# Minibinder design review: DUF2188 domain-containing protein

The target is a DUF2188 domain-containing protein.

Target sequence: MDESRYVVRIHPEQGGWWVTRPQWSPLRYLREQGALENAELMAKLHCLTTGQPSGVVLDTADGERVVRRYG

Starting binder: PIVEVIAGIAANLANGPLPSLPALREILRLVKKRIRDMVAEESAQGDPRVARRAGRQALRGFLKIYRRVRRRARRRARRENQ

Structure prediction before any mutation:
Amino acid sequence: MDESRYVVRIHPEQGGWWVTRPQWSPLRYLREQGALENAELMAKLHCLTTGQPSGVVLDTADGERVVRRYG
Amino acid sequence: PIVEVIAGIAANLANGPLPSLPALREILRLVKKRIRDMVAEESAQGDPRVARRAGRQALRGFLKIYRRVRRRARRRARRENQ
């Protein structure tokens, strides 16, 4: 049975960008690129430190888009 | 905050599968980058001196755990080469 993928999510909200992770408080960034860079870094670190497959998903009103996968 | 985020990464490293030595080098590189980015973000939102102090504290704490894990990884690598 495959383990669930550890997903770091990014969504825009009123002039900012939120990064959410399982079991952690959301983080707010002012710019999309900052949020993306930090989300990708955290997902990669999670994969490397735990062995759990991970990824980054961008959530918008139009739907979800997978940005990156690790493992 | 910076210290808490980095402590969580350290705990994952300590409690997770033992990485290879190349993976450990990459982990350290990424943690240093994460700290730099968080210090930059906190400096823009508040007192740069407080942010830099938190970054140094976070790195020192991470390195204590990192070195312990690296020692384990080095021992494993030696056994595999014998």
């Amino acid at each position: 049975m495959d383990e669930s993928r550890y997903v770091v999510r990014i969504h825009p909200e009123q002039g900012g960008w939120w990064v959410t992770r399982p079991q952690w408080s959301p983080l707010r960034y002012l710019r999309e690129q900052g949020a993306l860079e930090n989300a990708e870094l955290m997902a990669k670190l999670h994969c490397l430190t735990t062995g759990q497959p991970s990824g980054v998903v961008l959530d918008t009103a139009d739907g979800e888009r997978v940005v990156r996968r690790y493992g | 905050p910076i210290v808490e985020v980095i402590a969580g990464i350290a705990a994952n490293l300590a409690n997770g599968p033992l990485p290879s030595l190349p993976a450990l080098r990459e982990i350290l590189r990424l943690v240093k980058k994460r700290i730099r980015d968080m210090v930059a973000e906190e400096s823009a939102q508040g007192d740069p001196r407080v942010a830099r102090r938190a970054g140094r504290q976070a790195l020192r704490g991470f390195l204590k755990i990192y070195r312990r894990v690296r020692r384990r990884a080095r021992r494993r690598a030696r056994r595999e080469n014998q």

Every structure and change in binding described here is a computed prediction, not a measurement.

## Helix 2 at target K44 and L45

The first mutant is L30→W. In the starting design, the current lead, binder L30 lies on helix 2 against target K44 and L45. Predicted affinity for the target: greatly worsened. No reliable bound arrangement emerges, so there are no new contacts to inspect. The indole is probably too large for a space that leucine fits.

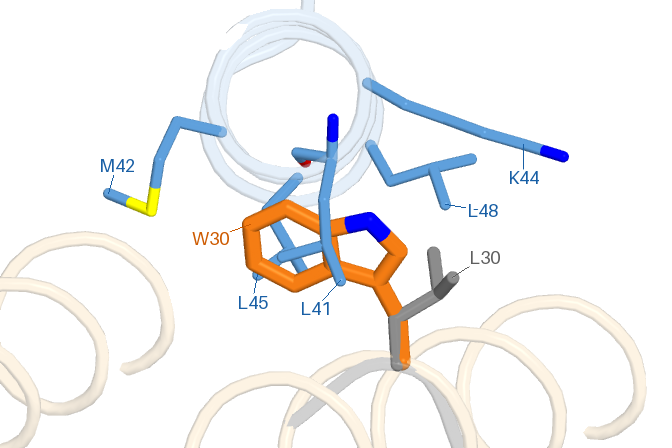
L30→W overlaid on the earlier pose near target L41, M42, K44, L45 and L48, with the old side chain gray, the new one orange and target residues blue. In every panel, a dashed line is a polar contact in that particular model; some don't hold up in repeat predictions, and the text doesn't count them.

## Helix 1 near target W24

V5→I lengthens a binder side chain that only grazes target W24. Binding-wise, the mutant is predicted to be essentially unchanged. The isoleucine rests against target L27 instead, apparently trading one small hydrophobic contact for another. The current lead keeps valine.

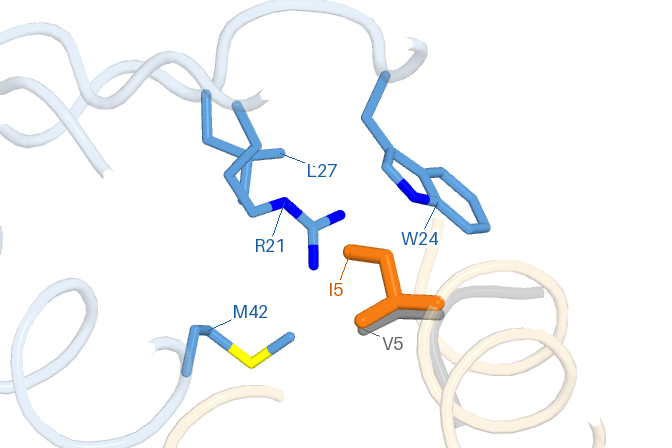
V5→I with target R21, W24, L27 and M42.

E4→R reverses the charge of a binder residue with no persistent target contact. In silico, it should leave affinity about where it is. Arginine finds no lasting partner either, which probably explains the indifference, and the edit is not kept.

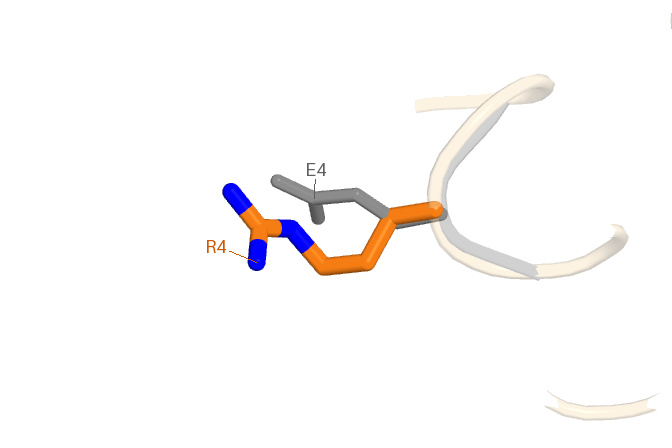
E4→R, with the old binder overlaid on the new pose and no target residue near enough to draw.

G8→T adds a side chain where the binder's glycine does not consistently touch the target. Introduced into this binder, it has no appreciable effect on predicted binding. Threonine also stays unengaged, suggesting that the position lies outside the contact surface. Glycine remains.

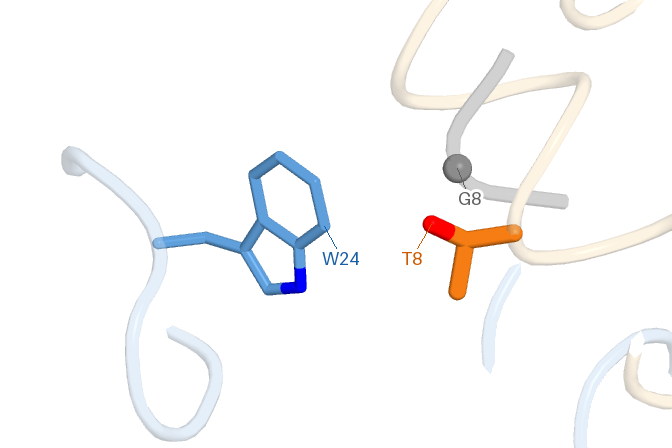
G8→T with target W24.

## Helix 2, from target T49 to Y29

I27→Q puts an amide in place of the binder isoleucine that sits against target L48 and T49. Predicted affinity: sharply worsened. The mutant cannot be placed on the target with confidence and is dropped. A polar group likely pays to shed its water here without replacing the hydrophobic contact.

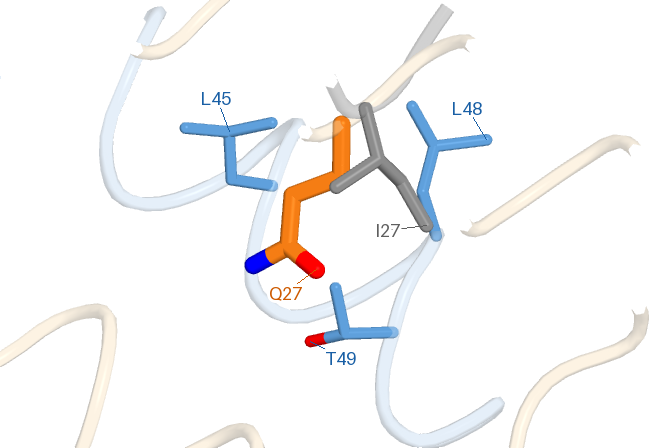
I27→Q with target L45, L48 and T49.

E41→N shortens and neutralizes a binder residue that leans on target Y29. In terms of modelled binding, the mutant is improved, and it becomes the current lead. Asparagine keeps that contact and hydrogen-bonds to the backbone of target R28, as binder Q45 now does too. The target strand appears to offer backbone groups that reward polar partners.

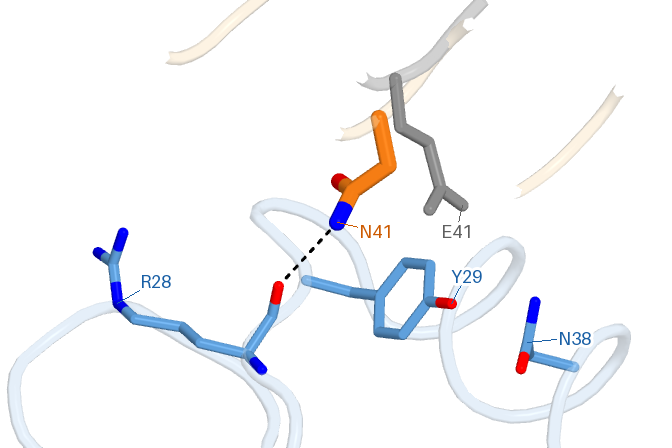
E41→N with target R28, Y29 and N38.

D37→R + N41→I changes binder D37, which sits near the similarly charged target E37, and binder N41, which engages target R28 and Y29. In silico, the pair should raise affinity, and both edits carry forward. Arginine lies against target E37 and forms a salt bridge with it. Isoleucine retains the contact with target Y29, but neither it nor binder Q45 bonds to the strand's backbone. Relief of charge repulsion may outweigh that loss, although neither edit can be credited alone.

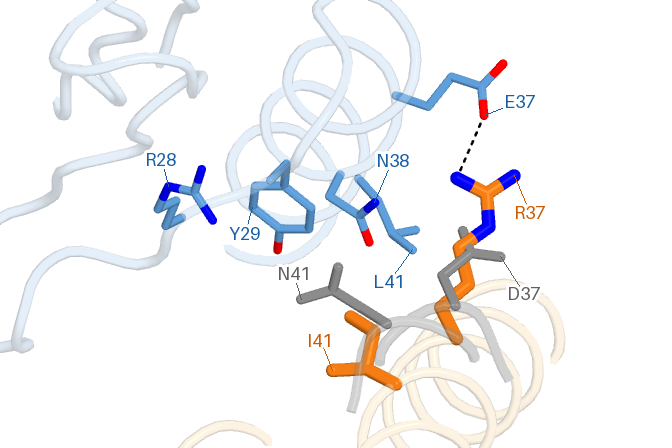
D37→R + N41→I with target R28, Y29, E37, N38 and L41.

## Both helices around target L45 and T49

V31→F enlarges a helix 2 residue in light contact with target L45. In this binder, it severely impairs predicted binding and is rejected. No dependable complex is obtained. Valine's modest contact need not mean spare room: the ring may crowd the target or the binder's own helices.

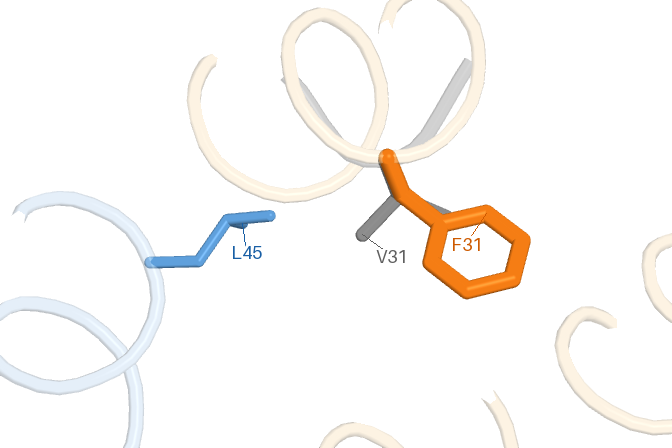
V31→F with target L45.

I9→K places a charge on helix 1, where binder I9 brushes target L45 and T49. Expected affinity: worsened, so isoleucine stays. Lysine lies against target L45 and binder E26 gains contact with target L48, but binder L13 and P17 lose target T49 and T50, respectively. Accommodating a charge beside this nonpolar patch may shift the binder.

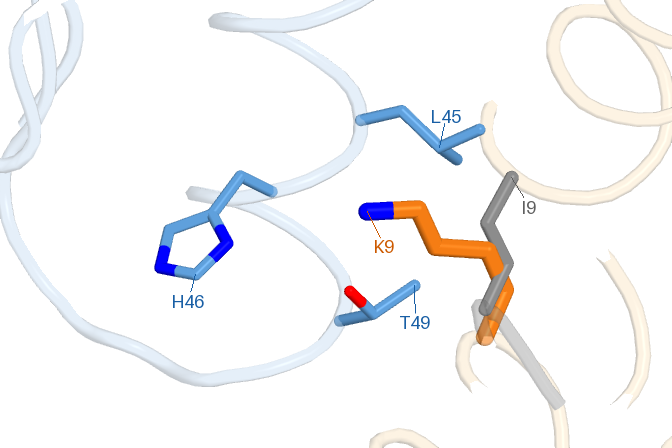
I9→K with target L45, H46 and T49.

E26→L + I27→K replaces binder E26, which forms a salt bridge with target K44, and binder I27, which covers target L48 and T49. Binding-wise, the mutant is predicted to be heavily impaired and is discarded. It has no trustworthy docked structure. Losing the salt bridge and burying a charge could each hurt; the edits are not separated, though I27→Q already suggests that position 27 resists polar residues.

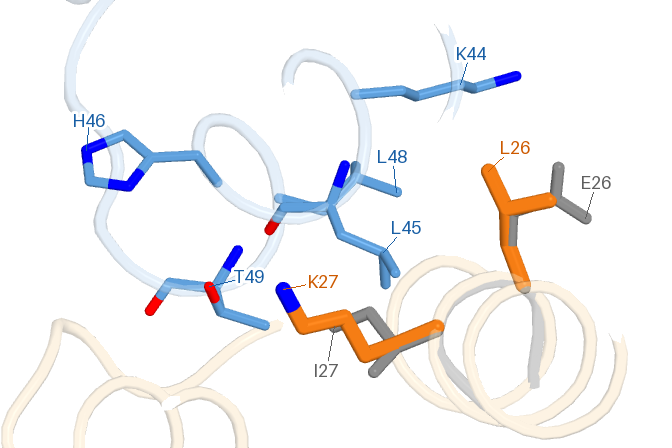
E26→L + I27→K overlaid on the earlier pose, with target K44, L45, H46, L48 and T49.

L13→V shortens a helix 1 residue that rests on target T49. In silico, it should lower affinity, and leucine is retained. Valine still meets the same threonine, so the contacts do not explain the drop. Its weaker helix propensity is one possibility.

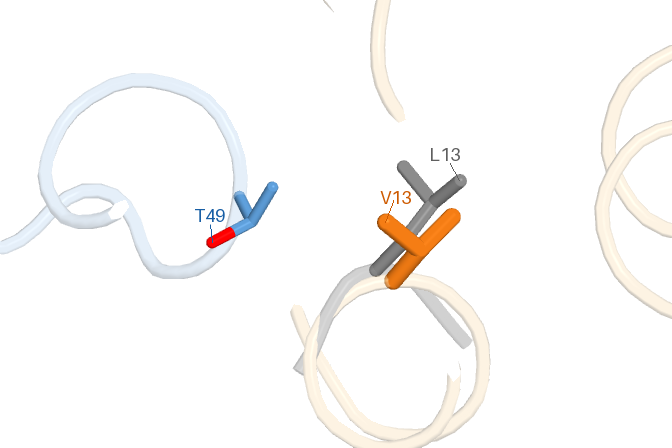
L13→V with target T49.

## Helix 2 across target E37 to M42

K33→Y swaps a binder lysine lying along target L41 for an aromatic residue. Once introduced, it impairs computed binding and is set aside. Tyrosine keeps that contact and both touches and hydrogen-bonds to target E37, while binder V5 loses target W24. The local gain may come at the cost of how helix 1 sits.

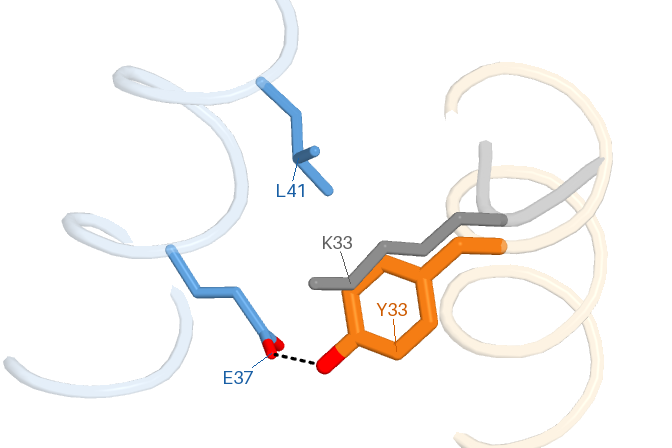
K33→Y with target E37 and L41.

R37→N removes the binder arginine that lies against target E37 and pairs with its charge. Predicted affinity: improved, making this the current lead. Asparagine only skims target N38 and L41, which hardly accounts for the gain. The salt bridge seems dispensable, and a compact neutral residue may suit this spot better than either charge.

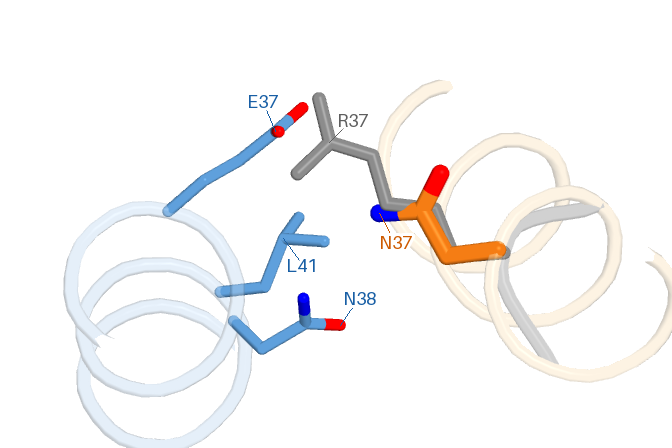
R37→N with target E37, N38 and L41.

R34→L replaces a binder arginine that spans target L41, M42 and L45, with its charge close to target R21. Binding-wise, the modelled mutant is improved and takes over as the current lead. Leucine contacts target N38, L41 and M42; binder I9 settles onto target L45, while binder V5 loses target W24. Leucine plausibly preserves hydrophobic coverage while removing the repulsion between arginines.

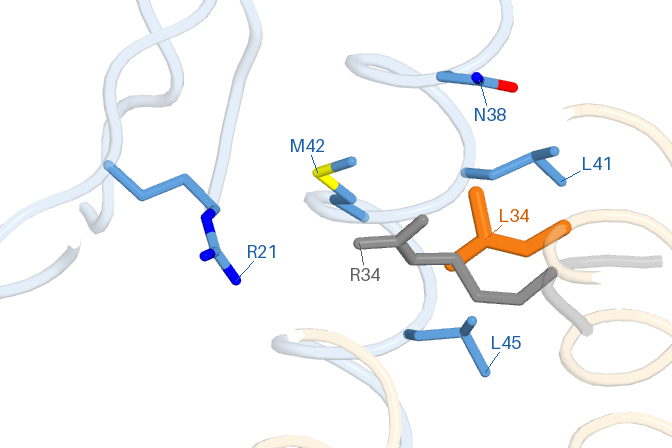
R34→L with target R21, N38, L41, M42 and L45.

## The target's W24 loop and adjoining strand

E4→G strips the side chain from binder E4, which in the current lead rests against target W24. In silico, it should not appreciably alter affinity, and glutamate stays. Glycine makes only glancing contact with the tryptophan. Together with E4→R, this suggests that the side chain contributes little.

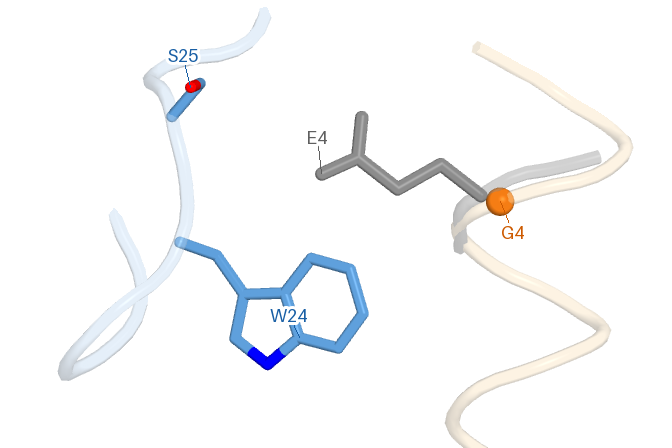
E4→G with target W24 and S25.

I41→R puts a long, charged side chain where binder I41 touches target Y29. Introduced into this binder, it improves predicted binding and is kept. Arginine stretches across target L27 and Y29 and restores the hydrogen bond to the backbone of target R28. Elsewhere, binder V5 meets target M42, binder N37 hydrogen-bonds to target Y29, and binder L34 exchanges target N38 for L45. Arginine likely combines nonpolar contact, which isoleucine offers, with the backbone bonding seen for asparagine.

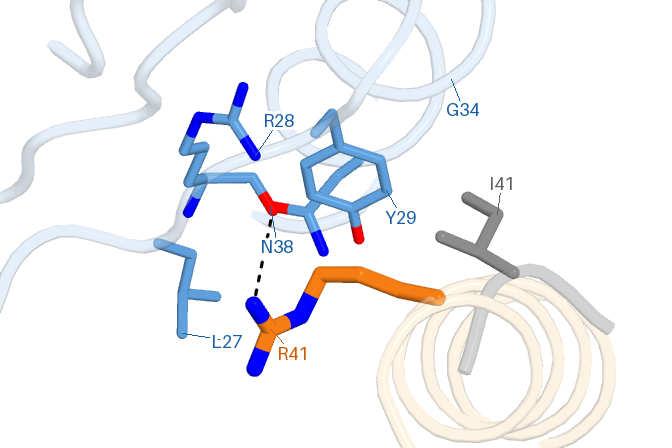
I41→R with target L27, R28, Y29, G34 and N38.

## The interface as a whole

The best design overall carries R34→L + D37→N + E41→R relative to the start. It is predicted to bind far better, with a confidently modelled interface.

Final binder: PIVEVIAGIAANLANGPLPSLPALREILRLVKKLIRNMVARESAQGDPRVARRAGRQALRGFLKIYRRVRRRARRRARRENQ

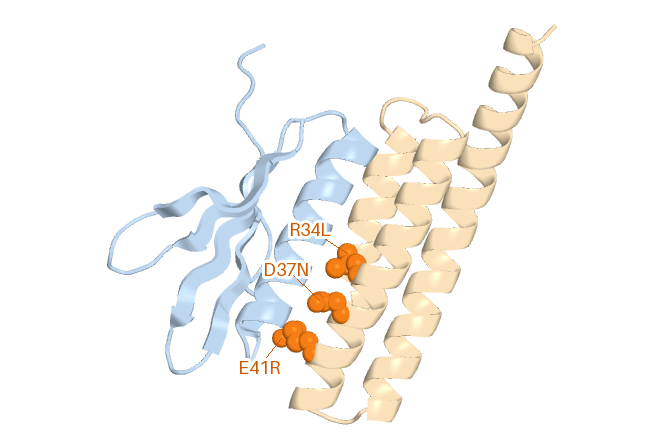
The final complex, with the target pale blue, the binder pale orange and side chains that differ from the start as orange spheres.

The predictions favor a closely fitted aliphatic face against the target helix from L41 to T49, supplied by binder I27, L30, V31 and L34 and supported by I9 and L13. They argue against large aromatics at binder positions 30, 31 and 33, polar residues at 27, positive charge at 9 or 34, and shortening 13 to valine. Binder E26 pairs with target K44, though its contribution is not isolated.

Beyond that face, the predictions favor hydrogen bonding without like charges in close proximity. Binder position 37 does best with a neutral amide, which in the final model bonds to target Y29, E37, N38 and the G34 backbone. Binder position 41 does best with arginine, a long donor that covers target L27 and Y29 and joins binder Q45 in bonding to the backbone of target R28. Binder positions 4, 5 and 8 tolerate the edits tried but gain nothing from them.